The target is a flavin reductase domain protein from Pseudomonadota.

Target sequence: MNQASQLAAHANVPEPHTRHSALESPDIDIAAFKKAMRRLTSTVTLVATEHEGTPYGMAATAVSSVCSDPPSILVCINHSASVYLPLLERGKFSVNLLQTGQAELVSVFGGAVNGPARFESGDWQQAQGVPYLRTAQATPFCSVAQRMTCGTHEIIIGLVEKTAVAEVISPLLWQDGKPAASTPLLV

Starting minibinder sequence: MSEFDRFYDNPENRRRAEEASERLDKMSEKEQARIVRRARAESGGDFDRFMDALERLIAEAEQ

Backbone model:
């Protein structure tokens, strides 16, 4: 038996007994966790779908690329969000990366307005069978490929079937609980 | 973390949003759409101006 085999055996014992598939709450202070996450600056997005003629959406920052082959992203959606079940039933959604001139939409989709009144504007259009924000910084159009429950949220993998991308780059960021803009570094 | 991190990081934003939504939910869908469209137009894309306009327009509609 060589060293590689012995190391592999020892490395496997702790992992099979970990709670990867079931979430345990560690002993960390939730306030400390939230403080740390406020340092993770992200582009604000609106996730949107349509089911049986009714549009649904939410503001989200838990969005990431996954890989380019196939072109894939992930979004994390709270099970309590009104968009959650319609999105799964539709199986399609848009991810609308906001630009700096759209900060009011964070309030609209972030709790100030409920229901279809959120979509009362001429900047919402239809493509790929879902609503999208024509003036967004960028919009991946996705189909649901996989999903996994993680605590109160679902991690949803979307295959990107089409994109719309604005020429001017001015992303709306969420930094330390507030809207922010980017400043390119000097070259 | 989506919407909840934003609002829990700023208690005033959470309070304003919850109050506005509770008041709007009492109105017809047509009235809500009118108020939201008007508040968005007045906001110029600004977060605080939107909330200010929204609260004013809600108060006007309740009279």
């Amino acid at each position: 038996m060589n060293q590689a085999s012995q190391l592999a055996a020892h490395a496997n014992v702790p992992e099979p007994h970990t709670r990867h598939s079931a979430l345990e709450s560690p002993d960390i202070d939730i306030a400390a966790f939230k403080k740390a996450m406020r340092r993770l600056t992200s582009t604000v997005t609106l996730v949107a779908t349509e089911h049986e003629g009714t549009p649904y959406g939410m503001a989200a920052t838990a969005v990431s690329s996954v890989c380019s082959d196939p072109p894939s992203i992930l979004v994390c959606i709270n099970h309590s969000a009104s968009v959650y079940l319609p999105l799964l039933e539709r199986g399609k959604f848009s991810v609308n990366l906001l630009q700096t001139g759209q900060a009011e939409l964070v309030s609209v989709f972030g709790g100030a307005v409920n229901g279809p009144a959120r979509f009362e504007s001429g900047d919402w259009q239809q493509a790929q069978g879902v609503p999208y924000l024509r003036t967004a910084q960028a919009t991946p159009f996705c189909s649901v490929a996989q999903r996994m429950t993680c605590g109160t949220h679902e991690i949803i993998i979307g295959l990107v079937e089409k994109t719309a991308v604005a020429e001017v780059i001015s992303p709306l960021l969420w930094q330390d609980g507030k809207p922010a803009a980017s400043t390119p570094l000097l070259v | 973390m989506s919407e909840f991190d934003r609002f829990y990081d700023n208690p005033e934003n959470r309070r304003r949003a919850e109050e506005a939504s509770e008041r709007l939910d009492k109105m017809s869908e047509k009235e809500q759409a009118r108020i939201v469209r008007r508040a968005r137009a007045e906001s110029g894309g600004d977060f605080d101006r939107f909330m200010d306009a929204l609260e004013r327009l809600i108060a006007e509609a309740e009279q």

All structures and binding effects here are model predictions, and experiments might show something different.

In terms of predicted binding, the binder mutation D5A is a step backward from the starting design, which remains the parent. Neither side chain at this loop position holds a steady contact, but binder R40 loses its salt bridge to target E104 and its hydrogen bond to target S121. The cost may therefore be indirect.

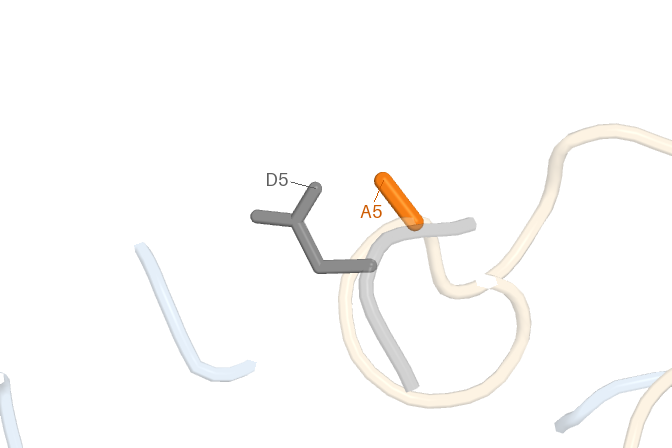
D5A, with the old side chain gray and the new one orange; target residues, blue in close-ups, are too distant to appear here. Each close-up shows one of several predicted models, with close polar atoms joined by dashes; the description keeps to bonds found in a majority of the models.

Following F7Y, R40F and D46N, the target is expected to be bound far worse than by the parent, and the binder cannot be placed reliably. In the parent, R40 in helix 2 forms salt bridges with target E104 and D123. Phenylalanine cannot replace them, though the two loop mutations may share the blame.

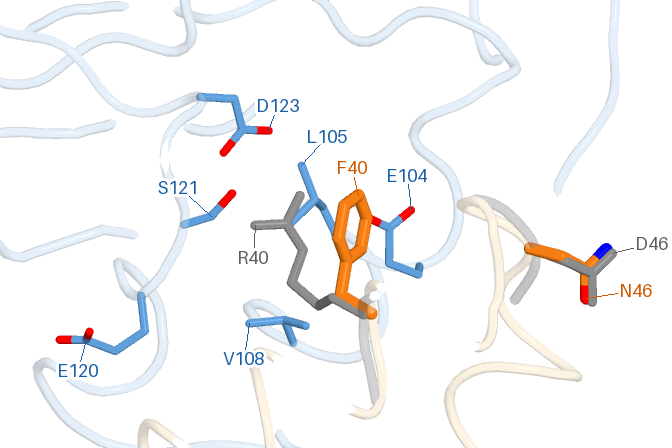
R40F and D46N laid onto the parent's pose, near target E104, S121 and D123.

As a result of M1Y, S2K and V36A, predicted affinity decreases. Binder residue 1 still has no steady partner, K2 only grazes target N78, and A36 in helix 2 keeps valine's contact with target V113. The contacts do not explain the loss.

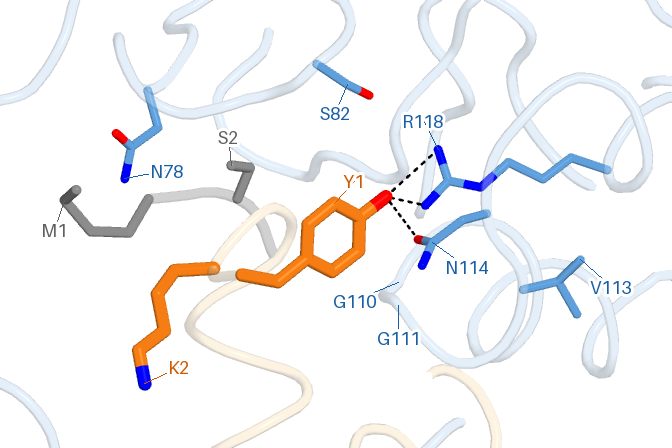
M1Y and S2K, with the parent laid onto the new pose, near target N78, S82 and R118.

With F7M, A17E and F47Y in place, modelled binding is weaker than for the parent. Binder residue 7 leaves target G110, and residue 17 in helix 1 trades target G111 for S107. In helix 3, Y47 keeps target S107 but loses A103 and V106, so reduced hydrophobic packing may contribute.

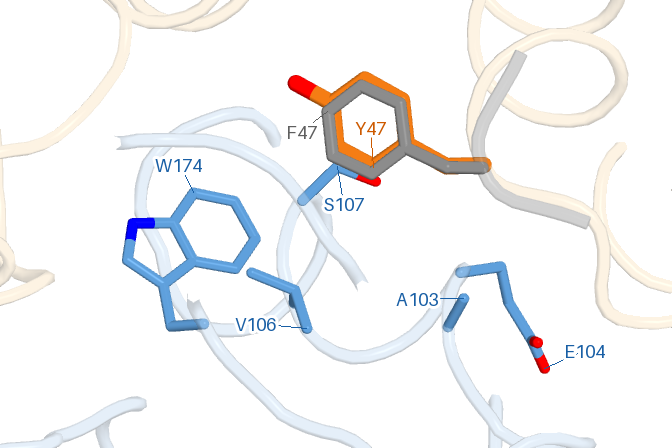
F47Y beside target A103, V106, S107 and W174.

R40T on its own is a probable impairment, and a large one. No dependable pose emerges. Threonine is short and uncharged, so it cannot reproduce arginine's salt bridges to target E104 and D123, on which this parent may rely.

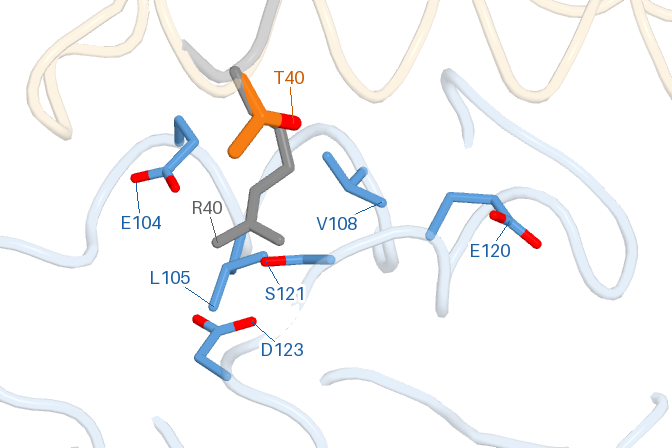
R40T laid onto the parent's pose, near target E104, S121 and D123.

In terms of predicted binding, F4K, F7M and R40T together are an improvement, and the variant becomes the parent. The pose shifts. Where binder F7 rested on target G110, M7 lies against target V44, A59, A60, T61 and W174, with a backbone hydrogen bond to W174. Binder T40 keeps a hydrogen bond to target S121 but lacks the salt bridges, while K4 only brushes target N78.

Flexible methionine in this largely nonpolar patch plausibly offsets the loss of arginine. However, F7M and R40T each appear in an earlier losing step, so the gain belongs to the combination.

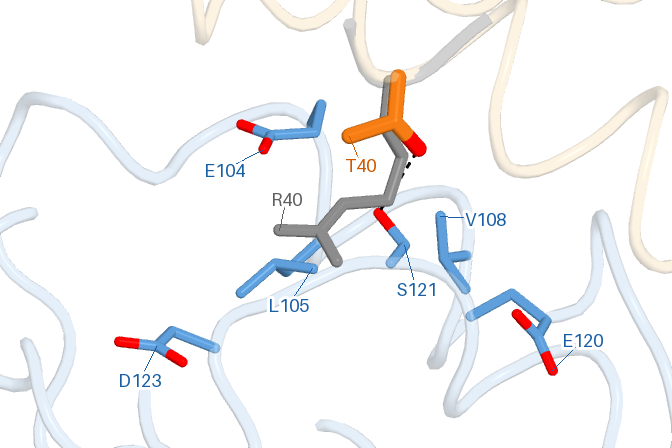
R40T among target E104, V108, S121 and D123.

Following S2A, D5T and D9S, the target is predicted to be bound far worse than by the new parent, with no trustworthy placement. The original loop residues only skim target S80, H153 and R38, respectively. Removing two negative charges may alter the loop's shape or electrostatics, but such light contacts explain little.

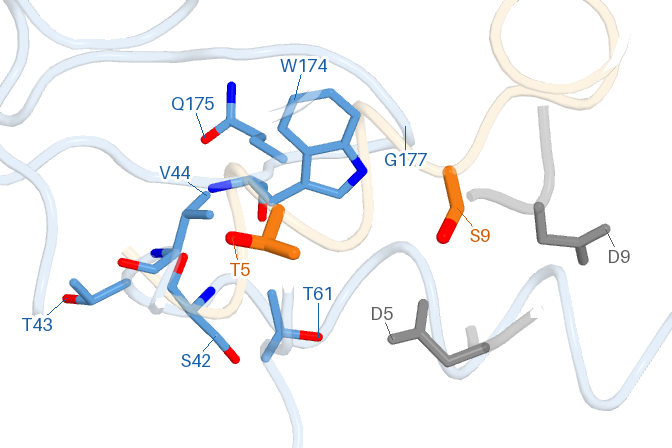
D5T and D9S laid onto the parent's pose, near target V44, T61 and W174.

As a result of Y8V, F47N and F50N, computed affinity drops sharply and the binding mode becomes uncertain. In the parent, Y8 lies on target A59 and G110, while F47 and F50 cover the target helix from A103 to V108. Replacing three aromatic rings with smaller side chains, two of them polar, probably removes too much hydrophobic surface.

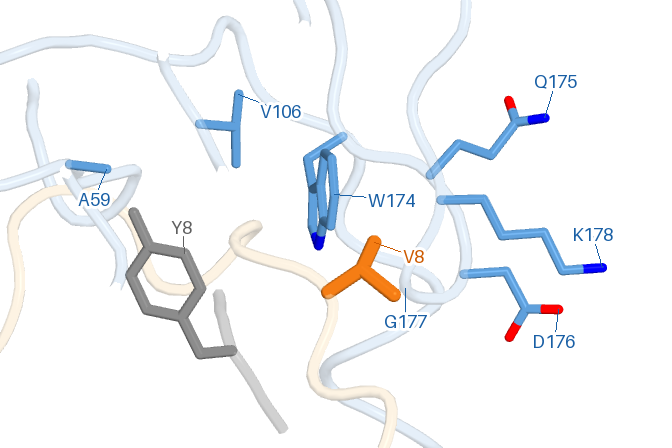
Y8V laid onto the parent's pose, near target A59, V106 and W174.

With E3M, S21I and L54A in place, predicted binding is far weaker than for the parent, and no clear pose is found. The parent's S21 in helix 1 sits against target A112 and hydrogen bonds to the backbone of target G111, whereas its E3 and L54 make little or no contact. Isoleucine adds bulk and lacks the hydroxyl, making S21I a likely but unisolated cause.

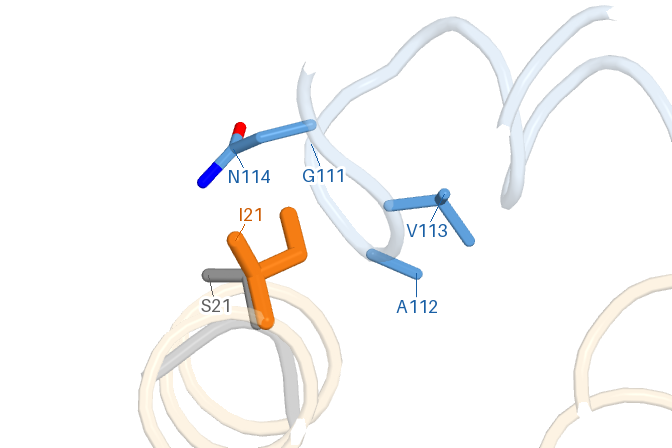
S21I laid onto the parent's pose, beside target G111 through N114.

E3K, R37G and M51A amount to a probable severe impairment. Binder K3 gains contact with target S80 and A81, but G37 gives up the salt bridge to target E120, and A51 loses methionine's packing against target S107 and A112. Glycine may also destabilize helix 2.

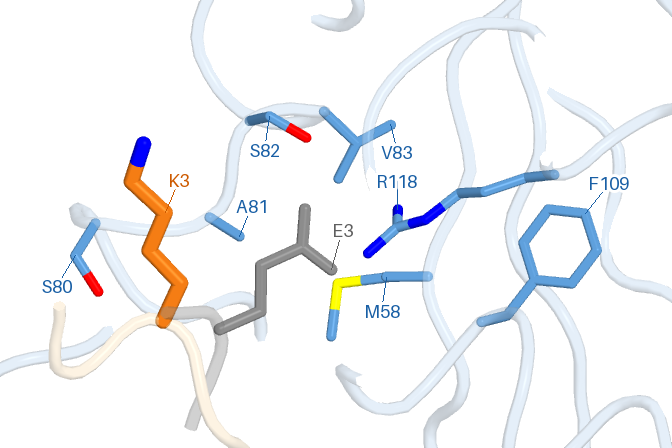
E3K near target S80, A81, S82 and R118.

In terms of predicted binding, R6Y is a long step backward from the parent. Arginine in this loop only grazes target K34, while tyrosine settles against target A59 and W174. Meanwhile, binder S21 trades its hydrogen bond to target G111 for one to N114, and binder D25 loses its hold on N114. The new packing seems to come at the expense of helix 1.

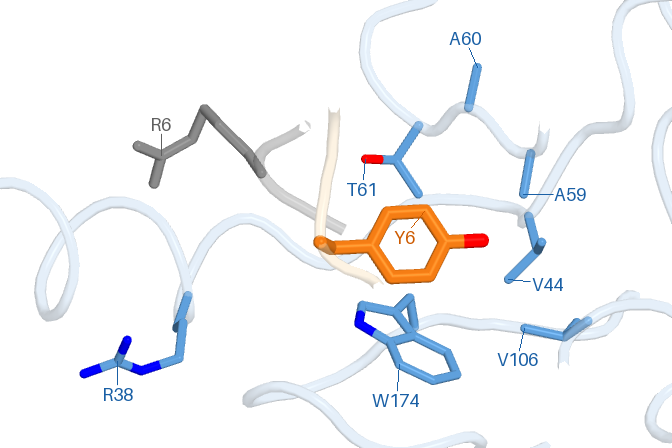
R6Y near target V44, A59 and W174.

Following N10D, the target is expected to be bound about as well as by the parent. This loop residue loses a faint contact with target G177, while neighbouring D9 gains a salt bridge to target R38 and binder F47 loses target A103. These changes may cancel, and the mutation is not carried forward.

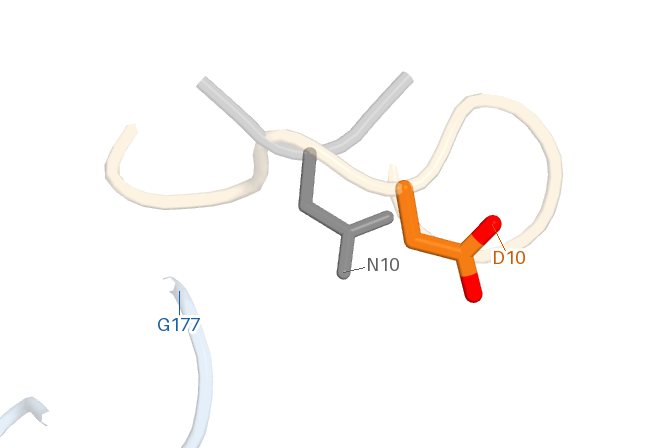
N10D beside target G177.

As a result of Y8H, D46N and F50I, modelled affinity falls steeply. In a shifted pose, binder H8 loses tyrosine's packing against target A59 and G110, and N46 remains peripheral. Binder I50 meets target A112 instead of E104, S107 and V108. This again suggests that large rings suit positions 8 and 50, though neither is tested alone.

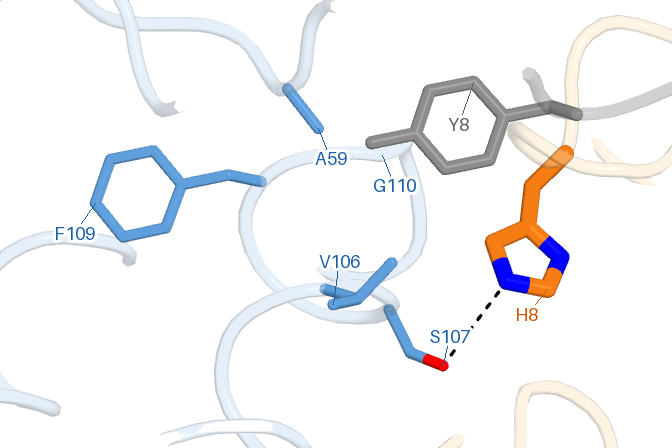
Y8H near target A59, S107 and G110.

With R37Q, S43T and L54E in place, computed binding is much weaker than for the parent, and the pose is unresolved. Glutamine cannot keep binder R37's salt bridge to target E120. Binder S43 and L54 have only marginal target contacts, although a charge at 54 could disturb the packing of helix 3.

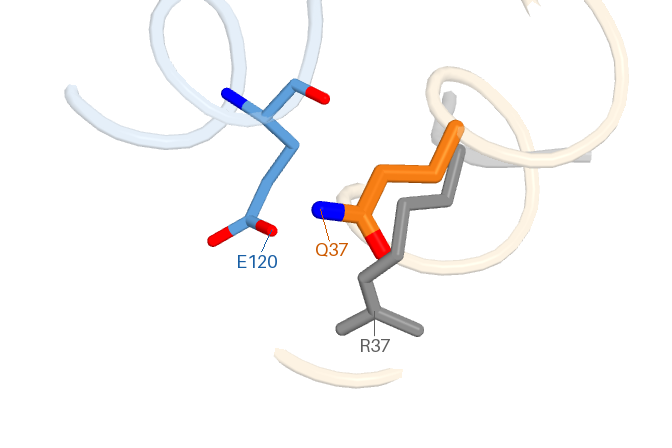
R37Q laid onto the parent's pose, beside target E120.

G45R is a probable impairment. Glycine, in the loop before helix 3, makes a backbone-to-backbone hydrogen bond with target A103; arginine loses it and leans on target G101. The turn may need glycine's conformational freedom to present its backbone.

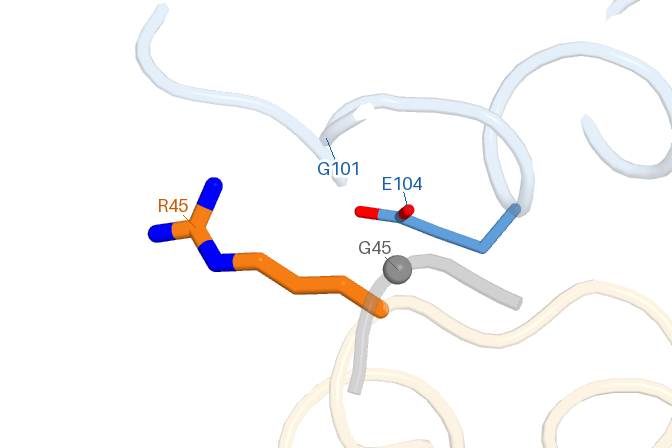
G45R near target G101 and E104.

In terms of predicted binding, F47I is an improvement over the parent and is carried forward. Isoleucine keeps target A103 and W174, releases V106 and S107, and adds P179. The pose shifts, with binder E3 hydrogen bonding to target T61 and binder D9 pairing with target R38. A compact, branched hydrophobe appears to fit this patch better than a ring.

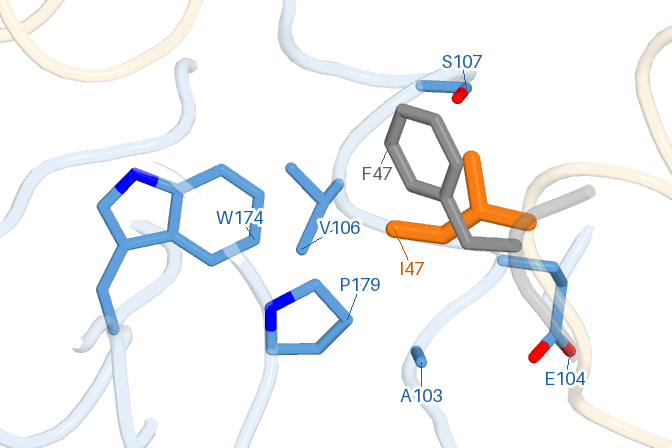
F47I among target A103, V106, W174 and P179.

Following E3D, D5A and R6E, the target is predicted to be bound better than by the parent, and all three are kept. As the pose shifts, binder residue 3 leaves target A60, T61 and A62 for hydrogen bonds with target S82 and a salt bridge with R118. Binder A5, unlike the unengaged aspartate, nestles against target A59 and G110 and bonds backbone to backbone with G110. Binder residue 6 exchanges a hydrogen bond to the target L40 backbone for one to N78, and also contacts target H153.

The loop seems to be reseated as a unit. D5A alone is unfavorable in the starting design, and no single mutation can take the credit here.

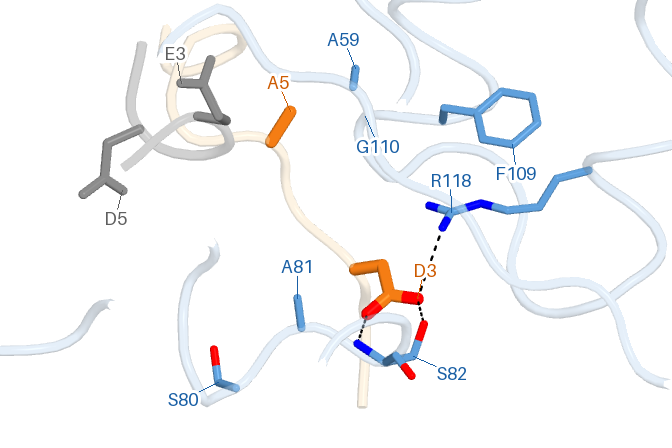
E3D and D5A, with the parent laid onto the new pose, near target A59, S82, G110 and R118.

This variant is the best design overall and is predicted to bind far better than the start. It carries E3D, F4K, D5A, R6E, F7M, R40T and F47I.

Final sequence: MSDKAEMYDNPENRRRAEEASERLDKMSEKEQARIVRRATAESGGDIDRFMDALERLIAEAEQ

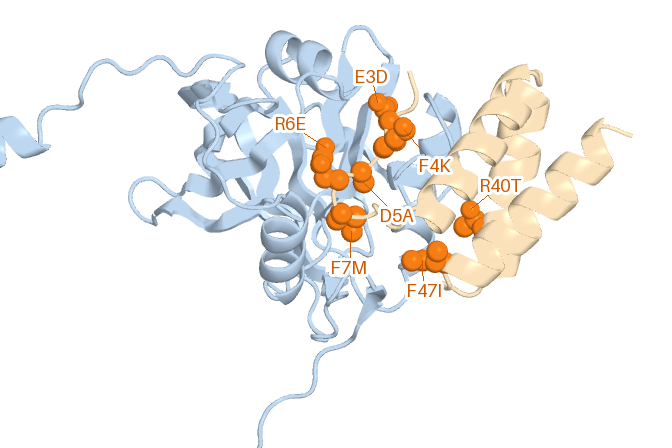
The final complex, with the target pale blue, the binder pale orange and the side chains that differ from the start as orange spheres.

The predictions favor a binder whose N-terminal loop grips alongside its helices. In that loop, they favor a combination: aspartate at 3 for target S82 and R118, a small residue at 5, glutamate at 6 for target N78, methionine at 7 against target V44, T61 and W174, and tyrosine at 8 near target G110. In helix 3, isoleucine at 47 is the only improvement isolated by a single mutation, while F50 and M51 supply bulky hydrophobic contact around target S107 and V108.

Polar contacts worth keeping are binder S21 and D25 with the target loop from G111 to N114, binder R37 with target E120, binder T40 with target S121, and binder G45 with the target A103 backbone. The predictions disfavor arginine at 45, tyrosine at 6, and removing R40 without the accompanying loop mutations. On the less direct evidence of combined mutations, they also disfavor bulk at 21, losing the charge at 37, polar residues at 47, and smaller side chains at 8, 50 and 51.